# Substitutions in a nanobody against the ascorbate-specific PTS system EIIA component

Target, the ascorbate-specific PTS system EIIA component: MSYFQPNGMLYVDQVSDWREAVDLVTRPLLDAGTIERGYVDAIKTSIASPGGTYIDLGGGVALAHARPESGVVSTSLSVLRVGKPFLLADDEAHPINTMFCLAAKDSNAHIDLMQSLALLLTDSGKLAALNASSNVDELAAALA

Starting nanobody, numbered sequentially: EVQLVESGGGLVQAGGSLRLSCVASGIDIEKHATAWYRQPPGNERDWVATIFGEKTFYADSVKGRFTVSRDNAKNTLYLQMNSLEPEDTATYYCWDFWDIIWGQGTLVTVSS

Predicted starting complex, target first:
């Protein structure tokens, strides 16, 4: 919650594929220096690997994360809302409209971030507001 | 080396119960978000239940029937499955969100 970076809430109408979604959601963290390129590469490798669609948390929400030794500098969070859903790993069973990027420096920070995300996903009002958002201001309001 | 080893699967009649275990080594399971997933024959892995901190969360299909829990002294994650249905037939996997690692799985077959 308090881990969002400046400009870490993004909205776009569409992406060309899931790899572009990962590039977009990780950019604010790269720009802030809270992650390194290796972290972005690790996320893409994980999604492309067998079973990598496990990060589809339901409700159109996916969690982009990898091991911290791949390139987490400091704990940080970003989110990308996409107007036209994209397919995670090009898999028709996994349409995504919101991707969170979670970079946790240690396991305590990781569990804090996961708890915040789980609360959002189990709150039908917040999830509905998230799915209806069509710009950064509405996205930020839905996540408040 | 981090390892997750599931056990407790087997054949059970519909309406029955079964308790799965996932023994972790190389990590402190208390400090990690961990979960159970299942893969029905010929299908993708589906999320079942997650435990982290003192919070538990369940897929709608298992709410009220399944309970996830943790024994920190034994470094073990559990899934208590009650009122089993044939649709619960799957290989069940333990998952650690922090280490990005799966167990080998344990097969549960629910006969009608």
């Amino acid at each position: 919650m308090s881990y969002f970076q400046p400009n870490g809430m993004l909205y776009v109408d569409q992406v060309s594929d899931w790899r572009e979604a990962v590039d977009l959601v990780t950019r604010p963290l790269l720009d802030a220096g809270t992650i390194e390129r290796g972290y972005v590469d690790a996320i893409k490798t994980s999604i492309a690997s067998p079973g990598g669609t496990y990060i589809d948390l339901g409700g159109g929400v996916a969690l982009a994360h990898a091991r911290p030794e791949s390139g987490v500098v400091s704990t940080s969070l970003s989110v990308l809302r996409v107007g036209k859903p994209f397919l995670l790993a090009d898999d028709e069973a996994h349409p995504i409209n919101t991707m969170f990027c979670l970079a946790a420096k240690d396991s305590n920070a990781h569990i804090d971030l996961m708890q915040s995300l789980a609360l959002l996903l189990t709150d039908s009002g917040k999830l509905a507001a998230l799915n209806a958002s069509s710009n950064v201001d509405e996205l930020a309001a839905a996540l408040a | 080396e981090v390892q997750l080893v599931e056990s407790g699967g087997g054949l059970v009649q519909a309406g029955g119960s079964l308790r799965l275990s996932c023994v972790a080594s190389g990590i402190d399971i208390e400090k990690h978000a961990t979960a159970w997933y299942r893969q029905p024959p010929g299908n993708e892995r589906d999320w079942v239940a997650t435990i982290f901190g003192e919070k538990t969360f369940y897929a709608d299909s298992v709410k009220g029937r399944f309970t996830v829990s943790r024994d920190n002294a034994k470094n073990t994650l559990y899934l208590q499955m009650n009122s089993l249905e044939p649709e619960d037939t799957a290989t069940y996997y333990c998952w650690d969100f922090w280490d990005i690692i799966w167990g080998q799985g344990t097969l549960v077959t629910v006969s009608s």

All structures and effects on binding described here were computed, and none was measured.

## Trial 1: F52V

F52V, in the binder's CDR2, greatly improved predicted binding and gave the new running best. Phenylalanine had rested against the target's helical residues I111, M114, Q115 and A118, and valine kept all but A118. Binder K55 gained target L119, while binder F97 and W98 lost target Y54 and A104, respectively. The smaller side chain may have let CDR2 settle more comfortably against the helix.

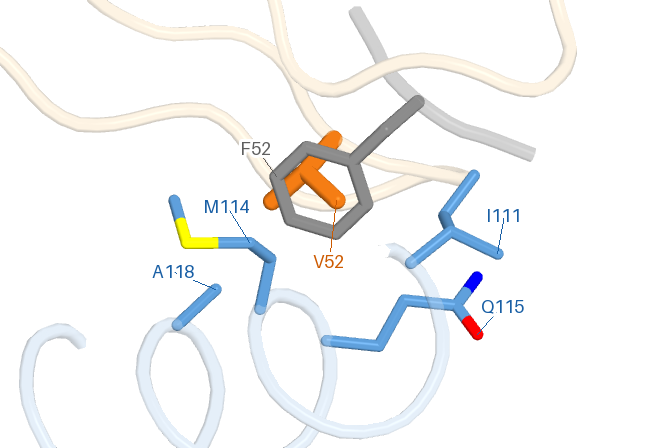
F52V, with the old side chain gray, the new one orange, and target I111, M114, Q115 and A118 blue. The close-ups each come from a single predicted structure, whose polar contacts are dashed; the text follows the consensus of the predictions, so the two can differ.

## Trial 2: V52G and F97T

Combining V52G with F97T in CDR3 ranked far worse. V52 had covered part of the helix, and F97 had touched target L57, H65 and M114. The variant could not be placed reliably, perhaps because both substitutions removed nonpolar surface.

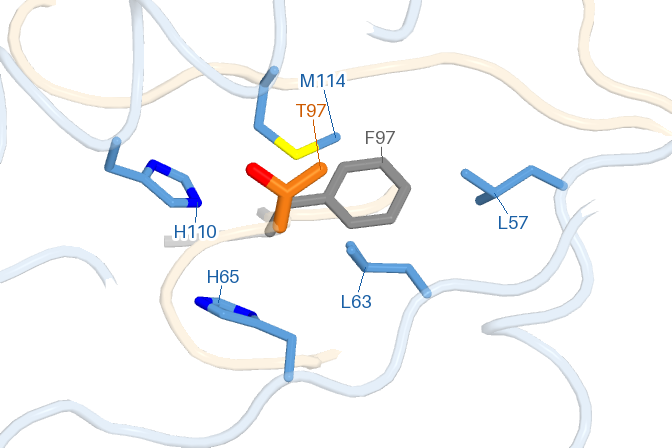
F97T with target L57, L63, H65, H110 and M114.

## Trial 3: F97I and D99N

Predicted binding fell sharply with F97I and D99N, and no dependable binding mode emerged. Binder D99 had only grazed target R67, so losing the F97 ring seemed the likelier cause, although the pair left this unresolved.

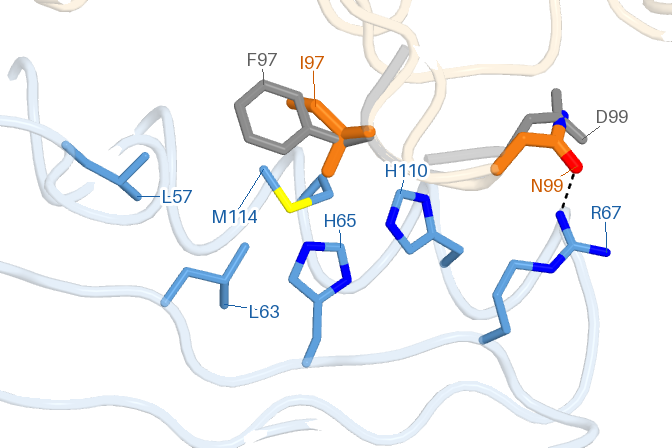
F97I and D99N with target L57, H65, R67 and M114.

## Trial 4: F57D and F97L

F57D and F97L together were predicted to destabilize the complex severely, leaving its geometry uncertain. Binder F57, in CDR2, had lain against target A118, L121 and T122. A carboxylate would probably suit that largely nonpolar patch poorly, but the ring at 97 was also gone.

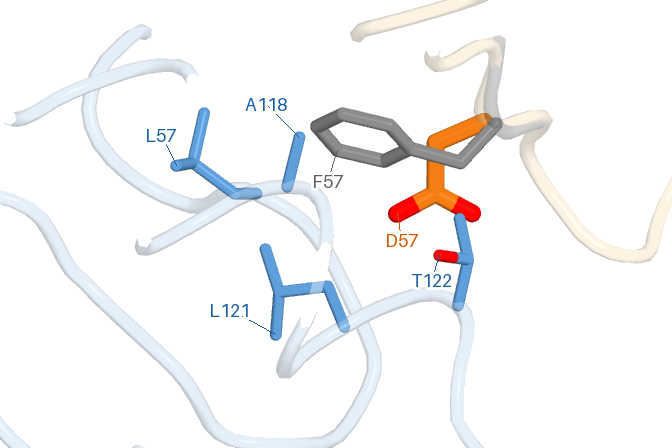
F57D, overlaid on the earlier design's pose, with target L57, A118, L121 and T122.

## Trial 5: K55V and F57L

The CDR2 pair K55V and F57L ranked better, and both were carried forward. V55 retained target A118 and L119, binder L57 retained target A118, L121 and T122, and binder F97 picked up target L63. With the partners at both positions unchanged, compact aliphatic side chains may simply have fitted the helix better, though neither could be credited alone.

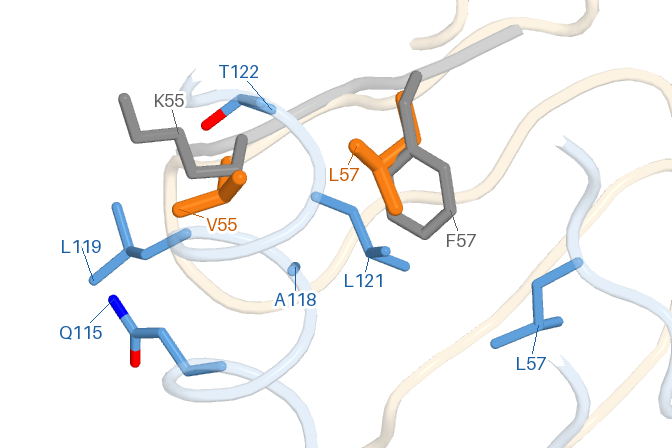
K55V and F57L with target A118, L119, L121 and T122.

## Trial 6: W95Y and D99G

W95Y and D99G, both in CDR3, were expected to enhance affinity and joined the running best. Tyrosine preserved tryptophan's contact with target Y54 and added a hydrogen bond to it. Glycine exchanged the aspartate's salt bridge to target R67 for a backbone hydrogen bond, while binder W98 lost its own backbone bond to R67. Binder I100 also reached target H65. The gain could have come from the new hydroxyl, a more pliable loop, or both.

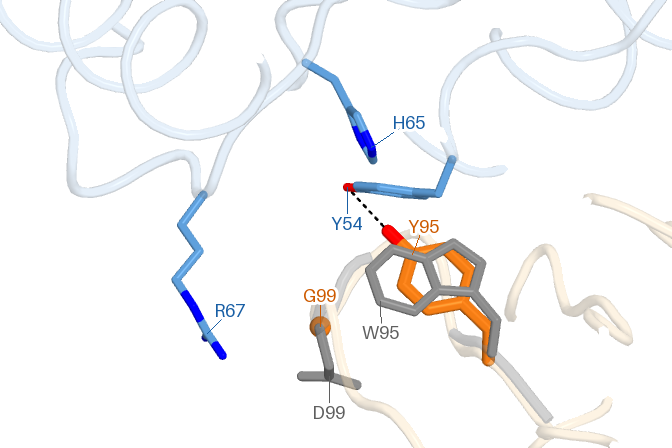
W95Y and D99G with target Y54, H65 and R67.

## Trial 7: K31S and F97W

K31S with F97W left predicted binding essentially unchanged, and neither was kept. In CDR1, serine skimmed target S107 and I111 as lysine had. Tryptophan added target Y54, L57 and H65 to phenylalanine's L63 and M114, but the broader footprint brought the pair no evident advantage.

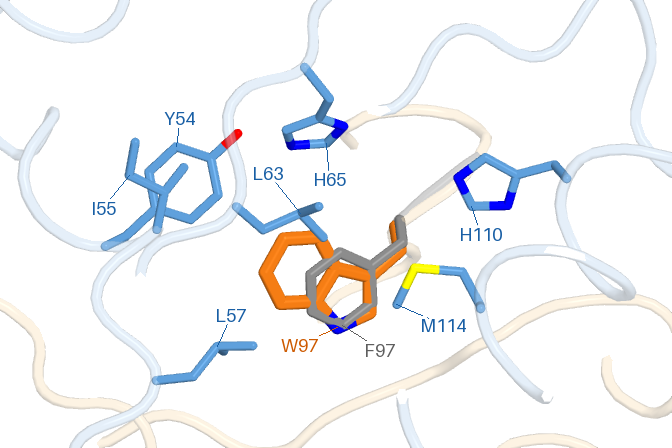
F97W with target Y54, L57, L63, H65 and M114.

## Trial 8: H32S and I100H

The variant carrying H32S and I100H ranked about level with the running best and was set aside. Binder H32 had been marginally in contact with target S107 and I111, and serine brushed only I111. Histidine at 100 met target H65, A66 and R67 just as isoleucine had, suggesting some tolerance for polarity beside this loop.

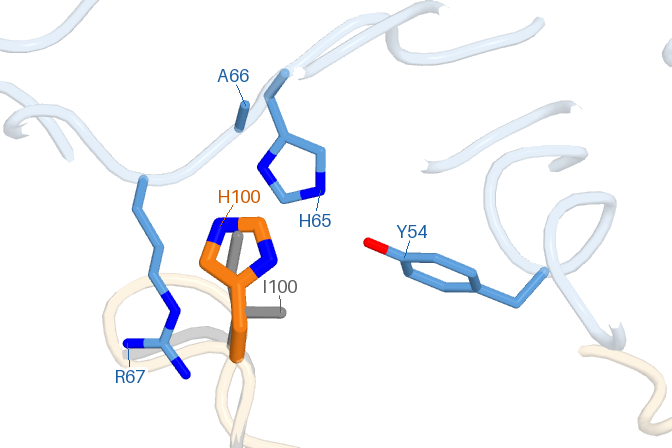
I100H with target Y54, H65, A66 and R67.

## Trial 9: K31L

K31L made no appreciable difference to predicted affinity and was not retained. Like lysine, leucine scarcely reached target S107 and I111, so it probably buried little of its nonpolar surface.

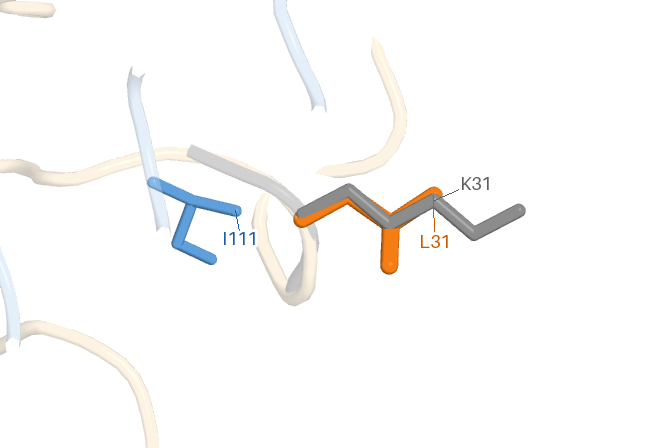
K31L with target I111.

## Trial 10: A33Y and Y95V

A large drop in predicted binding followed A33Y and Y95V. In CDR1, tyrosine touched target M114 as alanine had, but valine at 95 lost both the packing and the hydrogen bond with target Y54. Contacts shifted elsewhere too: binder H32, F97 and W98 gained target S107, Y54 and K105, respectively, while binder W47, V52 and I100 lost target L57, M114 and H65. Crowding at 33 and the missing ring at 95 were both plausible causes.

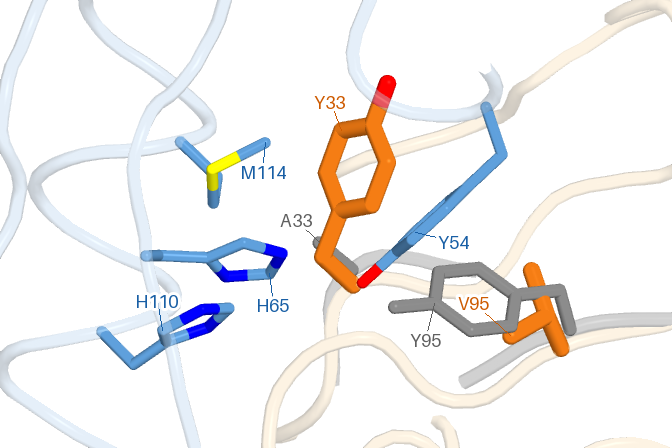
A33Y and Y95V with target Y54, H65, H110 and M114.

## Trial 11: K31D and Y95D

K31D and Y95D were expected to reduce affinity greatly. Position 31 stayed peripheral, whereas aspartate at 95 gave up target Y54 and found no lasting partner. Binder F97 gained target L57 and a backbone hydrogen bond to target H65, but G99 lost its bond to target R67, and I100 left target H65 and A66. Replacing the ring with a short, charged group probably unsettled CDR3, although a contribution from D31 could not be excluded.

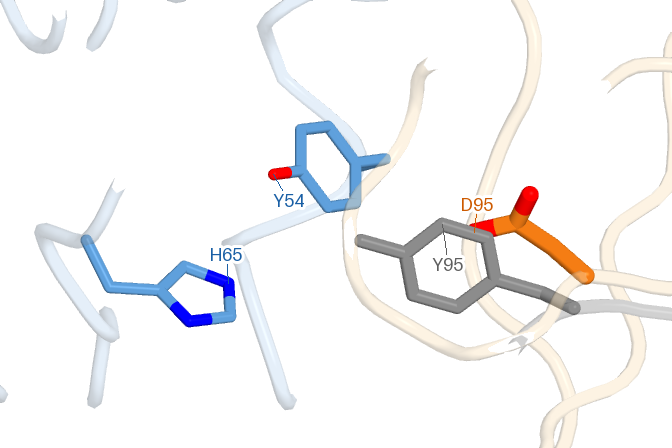
Y95D with target Y54 and H65.

## Trial 12: F97L

On its own, F97L ranked worse, so phenylalanine stayed. Leucine held on to target M114 but no longer reached L63, on a target strand. Hydrophobicity alone was apparently insufficient here without the reach or flat face of an aromatic ring.

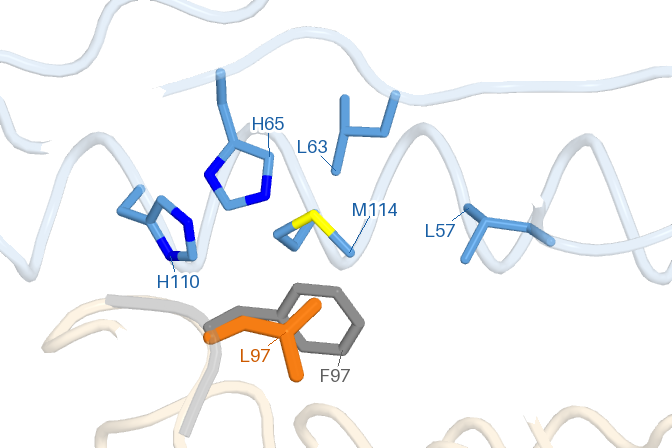
F97L with target L57, L63, H65, H110 and M114.

## Trial 13: V55Y and G99D

Predicted binding was about the same with V55Y and G99D, and the running best stood. Tyrosine lay against target Q115, A118 and L119, as valine had. Aspartate kept the backbone hydrogen bond to target R67 without restoring the earlier salt bridge, so that bond did not require glycine.

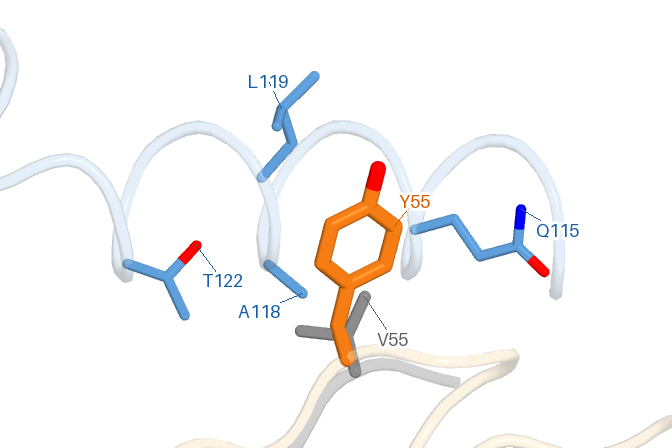
V55Y with target Q115, A118, L119 and T122.

## Trial 14: T56S

T56S, in CDR2, was predicted to be roughly neutral and was not adopted. Both side chains made only glancing contact with target T122, so threonine's methyl group probably contributed little.

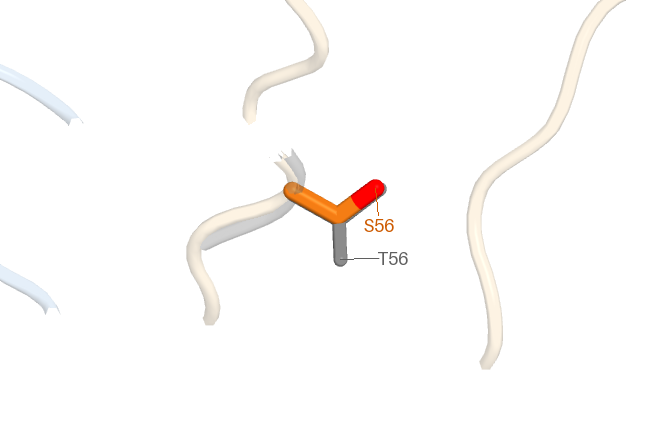
T56S, with no target residue near enough to be drawn.

## Trial 15: Y95W

The reversion Y95W was predicted to destabilize the complex. Tryptophan still leaned on target Y54 but lacked the hydrogen bond, and binder I100 lost target H65. This isolated one half of trial 6 and supported a benefit from tyrosine itself, plausibly through its hydroxyl.

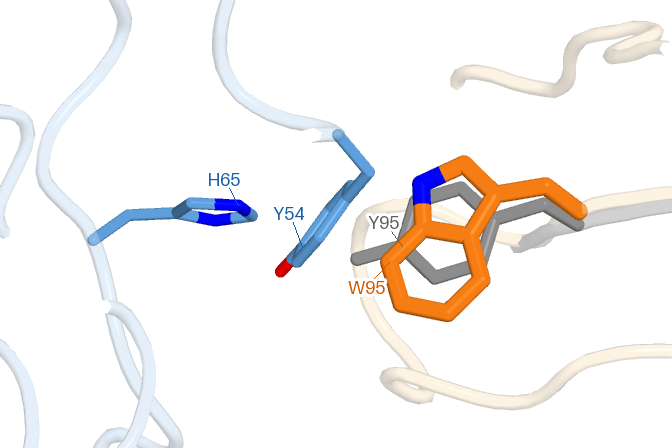
Y95W with target Y54 and H65.

## Trial 16: F97W

F97W alone ranked about equal to the running best and was not kept. As in trial 7, the indole retained target L63 and M114 and extended to Y54, L57 and H65. The site accommodated a larger ring, but the contacts did not explain why it brought no gain.

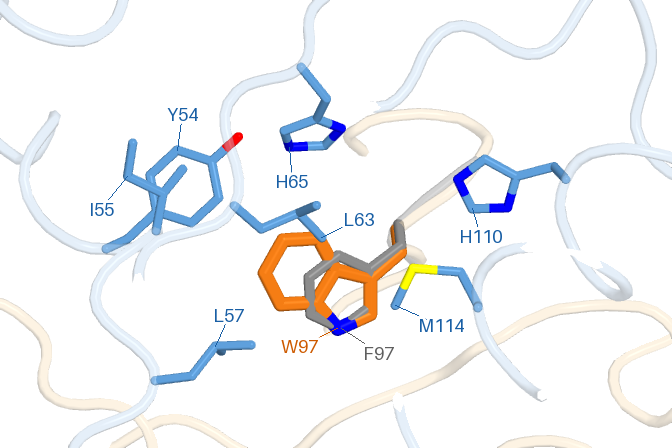
F97W with target Y54, L57, L63, H65 and M114.

## The final design and what this target wants

The best design overall came from trial 6 and carried F52V, K55V, F57L, W95Y and D99G. It ranked far better than the start, and its interface was predicted with confidence.

Final nanobody: EVQLVESGGGLVQAGGSLRLSCVASGIDIEKHATAWYRQPPGNERDWVATIVGEVTLYADSVKGRFTVSRDNAKNTLYLQMNSLEPEDTATYYCYDFWGIIWGQGTLVTVSS

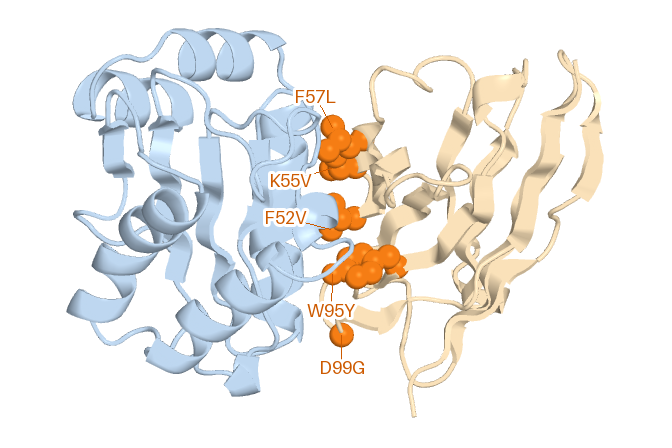
The final complex, with the target pale blue, the binder pale orange, and side chains that differ from the start as orange spheres.

Along the target helix from I111 to T122, the predictions favored modest nonpolar side chains in CDR2. Valine at 52 had the clearest support, while valine at 55 and leucine at 57 were favored as a pair.

In CDR3, they favored tyrosine at 95, to pack against and hydrogen-bond with target Y54, and an aromatic residue at 97, either phenylalanine or tryptophan, to span target L63 and M114. Position 99 held target R67 through its backbone, and position 100 accepted isoleucine or histidine. Binder W98 lay against target P68, D106, S107 and H110, framework Y37 and W102 against target Y54, and framework W47 against target L57, but these four were never varied.

The predictions argued against leucine at 97 and tryptophan at 95. The largest losses came from paired substitutions that removed the ring at 95 or 97, which also left glycine at 52, aspartate at 57 and tyrosine at 33 suspect, though untested alone. Substitutions at the peripheral positions 31, 32 and 56 offered no predicted gain.